The target is a serine/threonine protein phosphatase, or possibly one domain of it.

Target (its residues carry no prefix): MRNLKDGIRSLVKIDFYGNVHKYFRGTDKDKRCENEVRILKALEERGCDFVPKLLDFDLAEDYICTTNCGSPAPNISRKKSDSLFAKLEKEFGVQHDDPEPRNITYNEKEGKFCVIDFELSTLLPMPAIEESSEEE

Starting design, an antibody Fv (H: heavy chain, L: light chain, each numbered straight along its sequence): VH: EVQLQQSGPELVKPGASVKMSCKASGYDILDGRINWVKQSHGKSLEWIGRIFPSIDIIFYNQKFKGKATLTVDKSSRTAHMELRSLTSADSALYFCVRLGMENGTLQIYWGQGTTVTVSS VL: DILLTQSPAILSVSPGERVSFSCRASQSVSSFLHWYQQRTNGSPRLVIKYASTLESGIPSRFSGSGSGTDFTLSINSVESEDIADYYCQQIYRGPPTFGGGTKLEIK

Modelled complex:
């Protein structure tokens, strides 16, 4: 078990199963925790597979546990980063509050980039199915 | 299937300490949360605290800080709660309770309880 | 701490009758409230989770409703096996807290 982050806004640890435990701290921790739970639940219901899955939570303790989406990938190109945040909004109706490469990880087990940190994200209605001109 | 087996009844003197155990079978104790709950005469229930064995994080109800100490022995897969400086107010039934998510569904399992009786 | 008040202390009904248990919170707990059944000499058993979701293995005669501060557990046709104490628990804010319980008796 190892600390990934121990800061003013959160404590993040990885257990020996590889799952990520996050304890919200500081300003508005209750609201930030509740919002991340709400967003992650909605993303799972909507079929988004490039975000953490919510495994456990406890709002009374400002706590969540999620699957591990890999190590930070700050070297991701801006084009790929922008594409992921756009996909999140356009296909799954989640607008990330901080659409920057620092919120992107690389999941080596699944071979893909993931978006993390939804504590201040906005949940929109499920988007209608649209034709896409973008191919990956 | 998940089962929580708690240690047997304790009869202790005021001022002493007691340490009770909770052993899981049918799941890995490191895969979930272990809570402890006190049930007093008159049937009131009070949450004492919670330990996350996989990450060694413990939360206490403020009322029980200094009274209760929660630990987990990972090798024997056994959770423990120690109560110190016992008084008659500590006489109660104490449960361990496992919480965790399985296939997106919350699962809650209670042990059978350990009775603590504090008498002079 | 969020206070949960259960009323009445005792419900006494005939077999087959509908019964309702009340739990009121001192402040909103949204939908983060569980209901437990505890038979004599038994451990609590989860019946309803998150205000209204029936736990697997619990008979469909049990149901839960409410949000915010006012919650209800109902049994639409009471059976003798339902004789127990029933507790609500909030898991929304601060330390989890329990109501004082309501005892169900069959006449």
């Amino acid at each position: 078990m190892r600390n990934l982050k121990d800061g003013i806004r959160s404590l993040v640890k990885i257990d020996f199963y590889g799952n990520v435990h996050k304890y919200f701290r500081g300003t508005d921790k209750d609201k930030r925790c509740e919002n991340e739970v709400r967003i992650l639940k909605a993303l799972e219901e909507r079929g988004c597979d490039f975000v953490p899955k919510l495994l456990d939570f406890d709002l009374a303790e400002d706590y969540i546990c999620t699957t591990n989406c890999g190590s930070p990938a700050p070297n991701i190109s801006r084009k790929k980063s922008d594409s992921l945040f756009a996909k999140l909004e356009k296909e799954f109706g989640v607008q990330h509050d901080d659409p920057e490469p620092r919120n992107i990880t690389y999941n080596e087990k699944e071979g893909k980039f993931c978006v993390i940190d939804f504590e201040l994200s906005t949940l929109l209605p499920m988007p209608a199915i649209e034709e896409s001109s973008e191919e990956e | 299937e998940v089962q929580l087996q708690q240690s047997g009844p304790e009869l202790v003197k005021p001022g002493a300490s007691v340490k009770m155990s909770c052993k899981a079978s049918g799941y890995d104790i490191l895969d979930g949360r272990i809570n402890w709950v006190k049930q007093s005469h008159g049937k009131s229930l009070e949450w004492i605290g919670r330990i996350f064995p996989s990450i060694d994080i413990i939360f206490y109800n403020q009322k029980f800080k200094g009274k209760a100490t929660l630990t987990v022995d990972k090798s024997s897969r056994t959770a423990h709660m120690e109560l110190r400086s016992l008084t008659s107010a500590d006489s109660a039934l104490y449960f361990c309770v496992r919480l965790g998510m399985e296939n997106g569904t919350l699962q809650i399992y209670w042990g059978q309880g350990t009775t603590v009786t504090v008498s002079s | 701490d969020i206070l949960l008040t259960q009323s009445p202390a005792i419900l006494s009904v005939s077999p087959g009758e509908r019964v309702s248990f009340s739990c009121r919170a001192s402040q909103s707990v949204s939908s983060f409230l569980h209901w437990y059944q505890q038979r004599t000499n038994g451990s609590p058993r989860l019946v309803i989770k998150y205000a209204s979701t029936l736990e697997s293995g619990i008979p469909s005669r049990f149901s839960g409703s409410g949000s915010g501060t006012d919650f209800t557990l109902s049994i639409n046709s009471v059976e003798s096996e339902d004789i127990a104490d029933y507790y609500c628990q909030q898991i929304y804010r601060g330390p989890p807290t329990f109501g004082g319980g309501t005892k169900l008796e069959i006449k």

What each edit does is inferred from how a structure prediction model rates the interface, so structures and outcomes alike are computed, not measured.

## Trial 1: H:R50S, H:S54Y and L:F32R

What happens when three loops change at once? In CDR-H2, H:R50S swaps a long positive side chain for a small polar one, and H:S54Y puts a large aromatic ring where a small serine was. In CDR-L1, L:F32R trades an aromatic ring for a positive charge. The model cannot place the starting design on the target with any confidence, so what the old residues touch is unknown.

The mutant ranks worse than the starting design, which remains the best design so far. The new side chains have no trustworthy placement either, so the contacts explain nothing, and the three edits cannot be told apart.

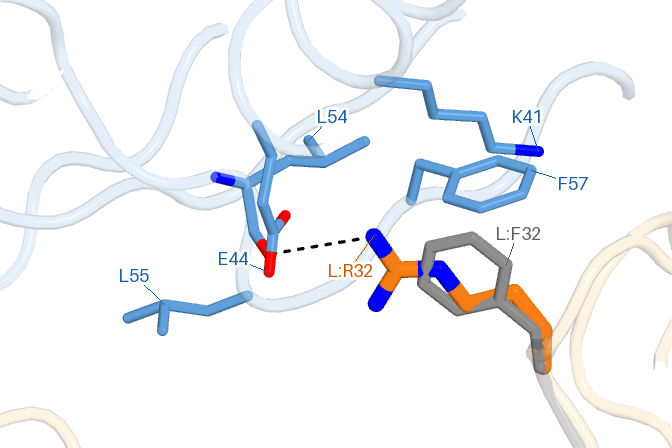
L:F32R, with the old side chain in gray, the new one in orange and the target's K41, E44, L54, L55 and F57 in blue; the old binder is laid onto the new pose. Here and below, any dashes link polar atoms that lie close in one sampled model; the text follows the consensus of the predictions, so the two can differ.

## Trial 2: H:S54Y

Does the tyrosine in CDR-H2 fare differently by itself? H:S54Y is now the only edit, and the contacts of H:S54 are still unknown.

It is computed to be unfavorable, and serine stays. This edit is therefore enough to cause a predicted loss without the other two. The added bulk may be hard to fit, but with no reliable pose that is only a guess.

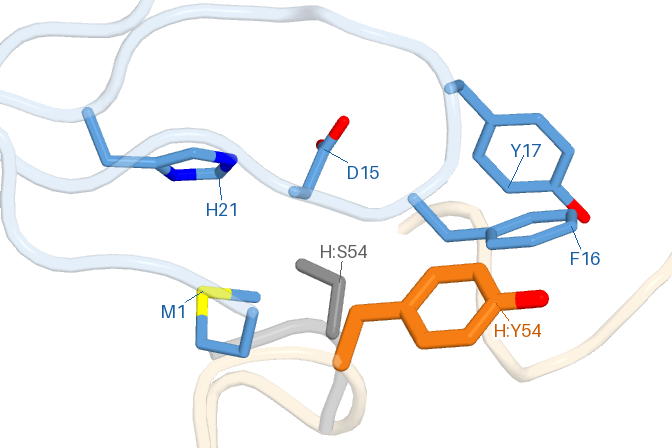
H:S54Y, with the target's M1, D15, F16, Y17 and H21.

## Trial 3: H:I58A, H:M101K and H:L106P

Can the heavy chain give up three hydrophobic side chains? H:I58A trims one in CDR-H2. In CDR-H3, H:M101K introduces a positive charge and H:L106P a rigid proline. None of the old residues has a contact that can be read with confidence.

These edits together are expected to hurt, and none is kept. The mutant's pose is as uncertain as its parent's. Lost hydrophobic surface is a possible reason, but nothing here shows which edit matters.

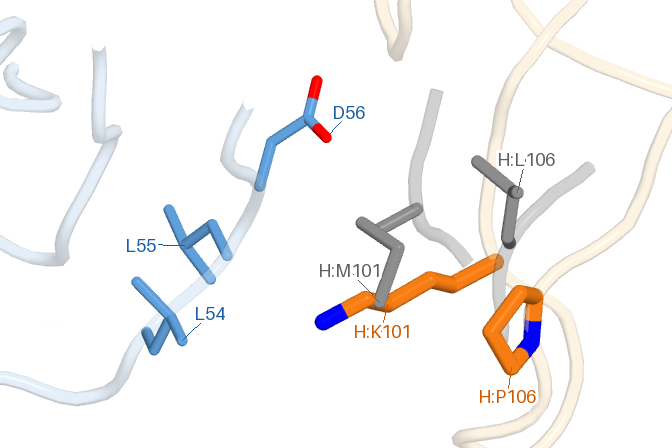
H:M101K and H:L106P, with the target's L54, L55 and D56.

## Trial 4: L:Y92F

How much can one hydroxyl group matter? L:Y92F, in CDR-L3, keeps the aromatic ring and removes only the hydroxyl. What L:Y92 touches is not yet clear.

The model predicts a loss, so tyrosine stays. Since the ring is kept, the likely cause is the missing polar group, though no dependable contact is available to confirm it.

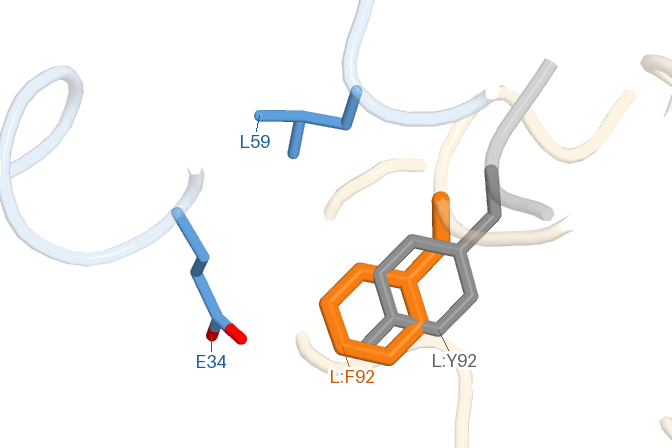
L:Y92F, with the target's E34 and L59.

## Trial 5: H:D28N

What if a negative charge in CDR-H1 is neutralized? H:D28N swaps aspartate for asparagine, which is nearly the same size but uncharged. The old residue's surroundings are again unknown.

This mutant ranks better and becomes the best design so far, carrying H:D28N forward. The model now places the binder with confidence, yet H:N28 itself holds nothing on the target reliably. The contacts therefore don't explain the gain; removing a negative charge from a binder that faces a largely acidic surface may help at a distance.

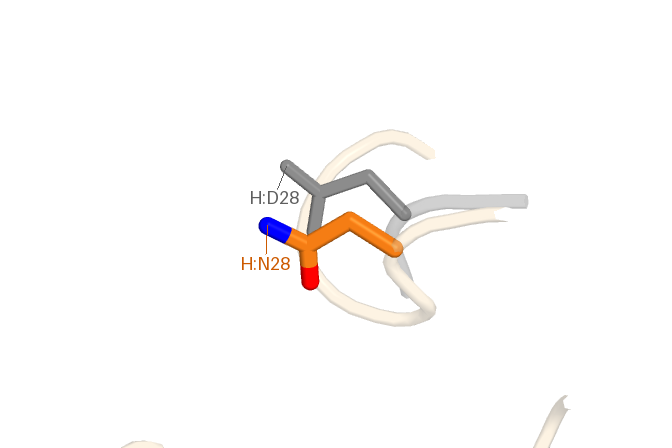
H:D28N, with the old binder laid onto the new pose; no target residue is close enough to be drawn.

## Trial 6: H:R33F and L:Y92E

With a pose to read, what do H:R33 and L:Y92 contribute? In CDR-H1, H:R33 forms salt bridges with the target's D56 and D58. In CDR-L3, L:Y92 hydrogen-bonds to E34, lies against E34 and L59, and shares a backbone-to-backbone hydrogen bond with A60. H:R33F replaces the positive charge with an aromatic ring, and L:Y92E replaces the tyrosine with a negative charge.

A large predicted loss follows, and neither edit is kept. The confident pose disappears, so no new contacts can be read. Phenylalanine cannot form salt bridges with D56 and D58, and glutamate would probably be repelled by E34. Both reasons fit, but the pair does not show how much each edit costs.

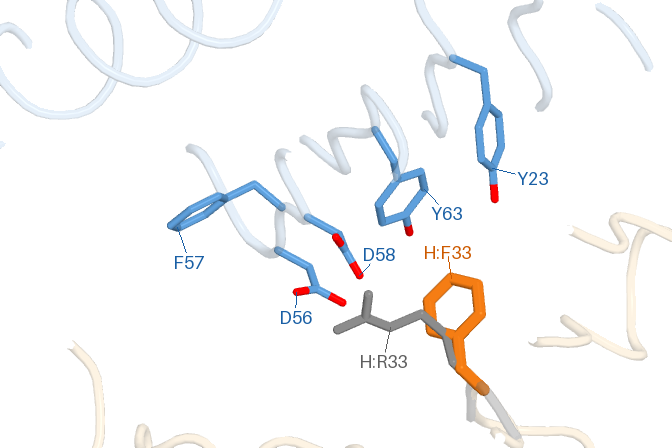
H:R33F, laid onto the earlier design's pose, with the target's Y23, D56, F57, D58 and Y63.

## Trial 7: H:I55V and L:F32Y

Can two gentle substitutions matter? H:I55, in CDR-H2, rests against M1, K13, H21 and Y23, and its backbone hydrogen-bonds to K13. L:F32, in CDR-L1, lies on F57 and L59. H:I55V makes the first slightly smaller, while L:F32Y adds a hydroxyl to the second.

Together they are computed to be favorable, and both join the best design so far. H:V55 keeps its backbone bond and its neighbors except Y23, and L:Y32 still covers F57 and L59. Elsewhere L:Y50 settles against F57, while H:D31 gives up its hydrogen bond and packing with Y17. With contacts both gained and lost, the reason for the improvement is unclear, and the two edits share it.

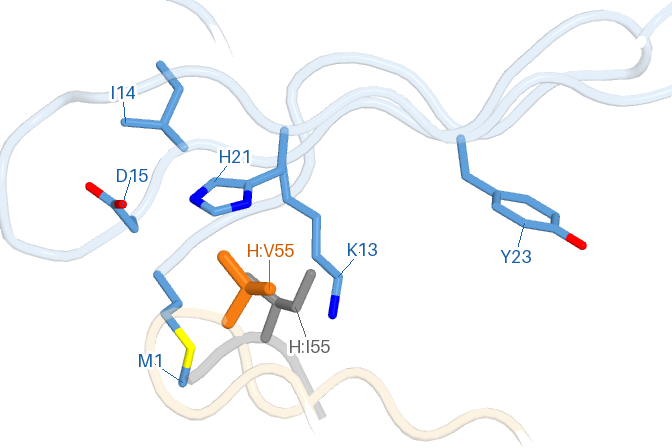
H:I55V, with the target's M1, K13, I14, D15, H21 and Y23.

## Trial 8: H:F52T, H:L99T and L:I91V

What if three hydrophobic side chains shrink? H:F52, in CDR-H2, lies against Y63. H:L99, in CDR-H3, has no lasting contact, and L:I91, in CDR-L3, only grazes L59 and A60. H:F52T and H:L99T bring in small polar residues, and L:I91V trims a little bulk.

The mutant ranks far better, and all three edits are carried forward. H:T52 makes only slight contact with H21, Y23, E61 and Y63; H:T99 still touches nothing steadily, and L:V91 grazes the same pair as before. The clearer gains are at neighboring positions: H:R33 now packs against Y63, and H:M101 rests on F57 while its backbone hydrogen-bonds to D56. The smaller H:T52 may leave room for H:R33 to reach Y63, but the three edits are not separated.

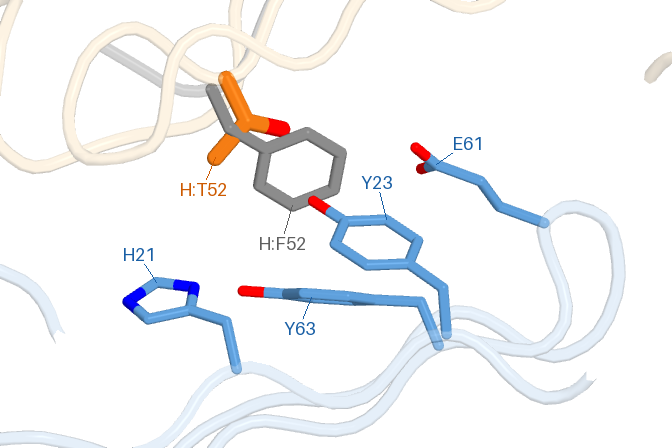
H:F52T, with the target's H21, Y23, E61 and Y63.

## Trial 9: H:S54R

Would a positive charge suit H:54 better than the tyrosine did? In the best design so far, H:S54 lightly touches M1, D15 and H21. H:S54R replaces it with a long, charged side chain.

The prediction is essentially unchanged, so the edit is not kept. H:R54 does form a salt bridge with D15 and lies against D15 and Y17, as its charge would suggest. Meanwhile H:V55 picks up Y23 and lets go of D15. Why a new salt bridge brings no predicted gain is not clear from the contacts.

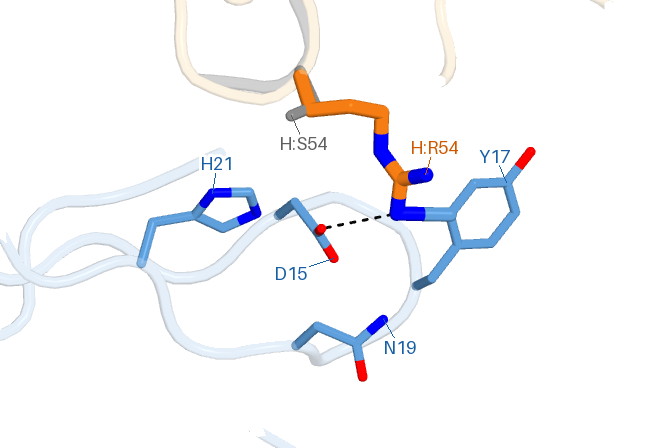
H:S54R, with the target's D15, Y17, N19 and H21.

## Trial 10: L:Y50R and L:G94L

Can the light chain reach for more? L:Y50, in CDR-L2, just meets F57, and L:G94, in CDR-L3, just meets A60. L:Y50R offers a positive charge, and L:G94L adds a greasy side chain where there was none.

The pair is expected to hurt badly, and both edits are dropped. Each new residue does find a partner: L:R50 forms a salt bridge with D56, and L:L94 packs against A60. However, H:R33 loses its hydrogen bond to the backbone of F57, L:R93 its salt bridge with E34, and L:P96 its packing on A60. The new contacts probably don't make up for the old ones, whichever edit displaces them.

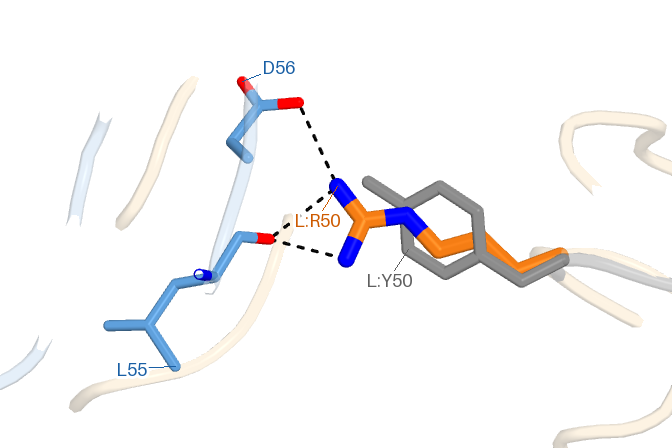
L:Y50R, with the old binder laid onto the new pose and the target's L55 and D56.

## Trial 11: L:Y32W and L:G94E

Does a bigger ring help at L:32, and does a negative charge suit L:94? L:Y32 lies on F57 and L59, while L:G94 skims A60. L:Y32W enlarges the aromatic surface, and L:G94E adds an acid.

Again the predicted loss is large, and the best design so far stands. L:W32 still covers F57 and L59, and L:E94 still skims A60. What disappears is the L:R93 salt bridge with E34 and the L:P96 packing on A60, just as in the previous trial. Both trials change L:G94, which makes that position a suspect, though each also carries a second edit.

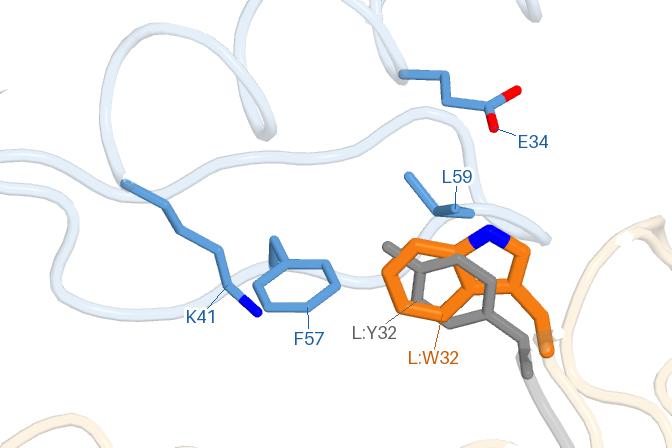
L:Y32W, with the target's E34, K41, F57 and L59.

## Trial 12: H:R50K

Does H:50 need arginine in particular, or just a positive charge? H:R50 forms salt bridges with D58 and E61 and rests against E61. H:R50K keeps the charge on a different long side chain.

The mutant ranks about level with its parent, and arginine stays. H:K50 makes the same salt bridges and the same packing, so the shared positive charge is probably what counts.

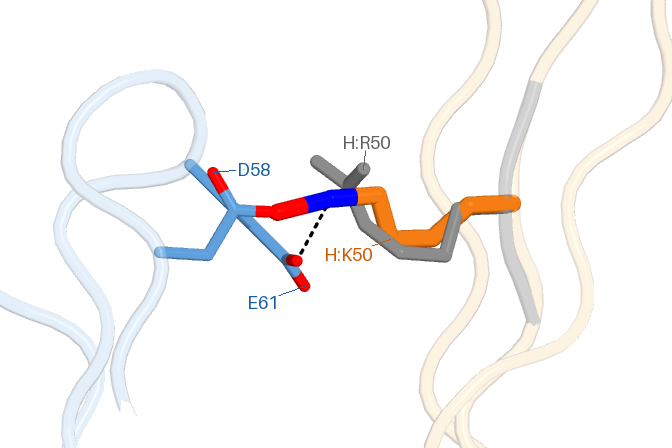
H:R50K, with the target's D58 and E61.

## Trial 13: H:V55T, H:G100L and L:R93T

What if three loops each change a contact residue? H:V55 sits against M1, K13, D15 and H21, with its backbone hydrogen-bonded to K13. H:G100, in CDR-H3, brushes D56. L:R93 packs against D30 and forms salt bridges with D30 and E34. H:V55T makes the first polar, H:G100L adds bulk, and L:R93T removes a positive charge.

This combination is computed to be strongly unfavorable, and nothing is kept. H:T55 holds M1 and H21 and gains a hydrogen bond to Y23, but its backbone bond to K13 is gone. H:L100 touches nothing steadily, and L:T93 only skims A60. H:D56 also leaves M1, and the H:M101 backbone bond to the target's D56 breaks. Uncharged threonine cannot replace the salt bridges of L:R93, a likely part of the cost, but the edits are not isolated.

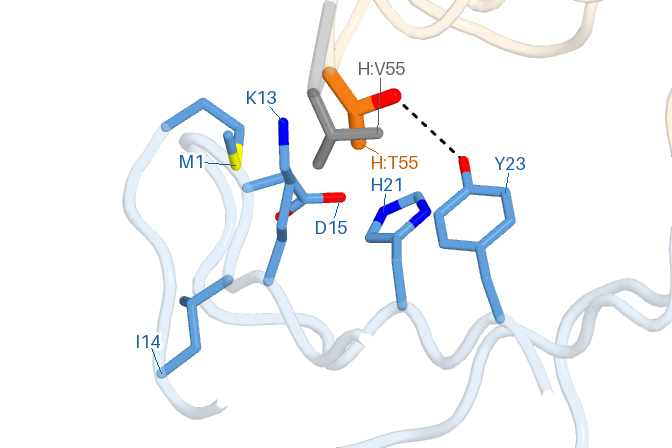
H:V55T, with the target's M1, K13, I14, D15, H21 and Y23.

## Trial 14: H:R50K, H:D56L and H:M101Y

Does the lysine at H:50 work in new company? H:R50 bridges D58 and E61 and packs against E61. H:D56, also in CDR-H2, rests on M1. H:M101 lies on D56 and F57, and its backbone hydrogen-bonds to D56. H:R50K keeps a positive charge, H:D56L turns an acid into a hydrophobic residue, and H:M101Y brings in an aromatic ring.

The mutant ranks worse, and all three edits are left out. H:K50 repeats every arginine contact, as it did alone. H:L56 holds nothing steadily, and H:Y101 still covers D56 and F57 but without the backbone bond. Since H:R50K alone changes little, the loss more likely comes from the other two edits, which remain unseparated.

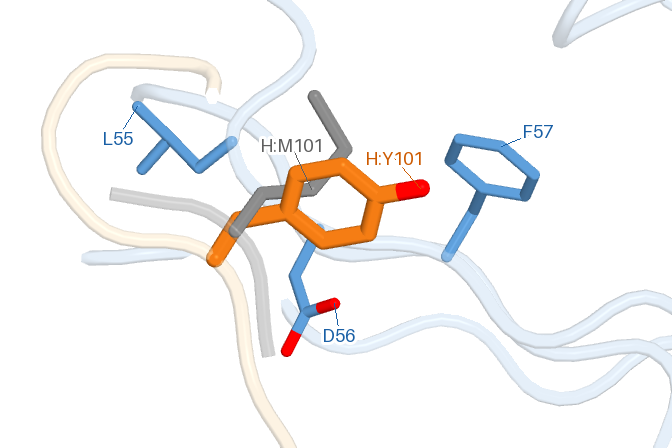
H:M101Y, with the target's L55, D56 and F57.

## Trial 15: H:R33T

What does H:33 contribute when it alone is changed? H:R33 forms salt bridges with D56 and D58, hydrogen-bonds to the backbone of F57, and packs against D58 and Y63. H:R33T puts a short, uncharged side chain there.

The predicted loss is large, and arginine stays. The model no longer finds a confident pose, so the threonine's contacts cannot be read. Here the loss belongs to one edit, and the likely reason is that threonine is too short and has no charge to offer D56 and D58.

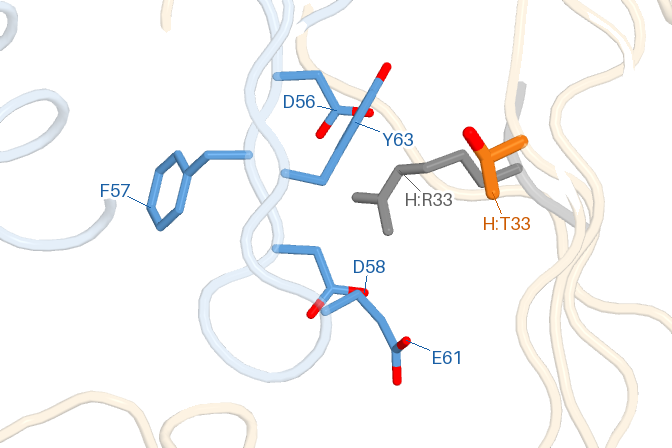
H:R33T, with the target's D56, F57, D58, E61 and Y63.

## What this target wants from a binder

The overall best is the mutant from trial 8, which ranks far better than the starting design. It carries H:D28N, H:F52T, H:I55V, H:L99T, L:F32Y and L:I91V.

Final design: VH: EVQLQQSGPELVKPGASVKMSCKASGYNILDGRINWVKQSHGKSLEWIGRITPSVDIIFYNQKFKGKATLTVDKSSRTAHMELRSLTSADSALYFCVRTGMENGTLQIYWGQGTTVTVSS VL: DILLTQSPAILSVSPGERVSFSCRASQSVSSYLHWYQQRTNGSPRLVIKYASTLESGIPSRFSGSGSGTDFTLSINSVESEDIADYYCQQVYRGPPTFGGGTKLEIK

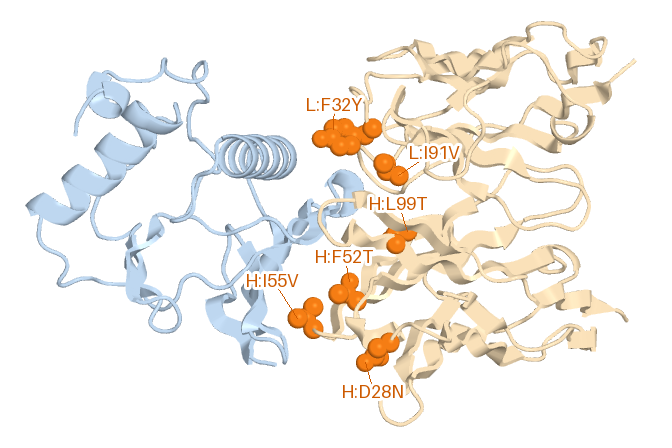
The whole final complex, with the target in pale blue, the binder in pale orange and the side chains that differ from the start as orange spheres.

Above all, the predictions favor positive charge facing the target's acidic residues. H:33 has the clearest case: arginine meets D56 and D58, and threonine alone brings a large predicted loss. H:50 accepts arginine or lysine opposite D58 and E61. L:R93 plays a similar part with D30 and E34, though its replacement was tried only alongside other edits.

L:92 favors tyrosine, which pairs a ring against L59 with a hydrogen bond to E34; losing just the hydroxyl is predicted to hurt. At L:32 an aromatic ring suits F57 and L59, but a larger one shows no benefit in the one pair that tests it. A compact hydrophobic residue at H:55 fits beside M1, K13 and H21, and a small residue at H:52 belongs to the most improved combination. Both of those readings come from grouped edits.

The predictions advise against tyrosine at H:54, and arginine there adds nothing despite its salt bridge. They also give reason for caution about filling L:G94, since both pairs that do so rank far worse. Finally, a new contact is no guarantee of a better design: it has to leave the existing ones in place.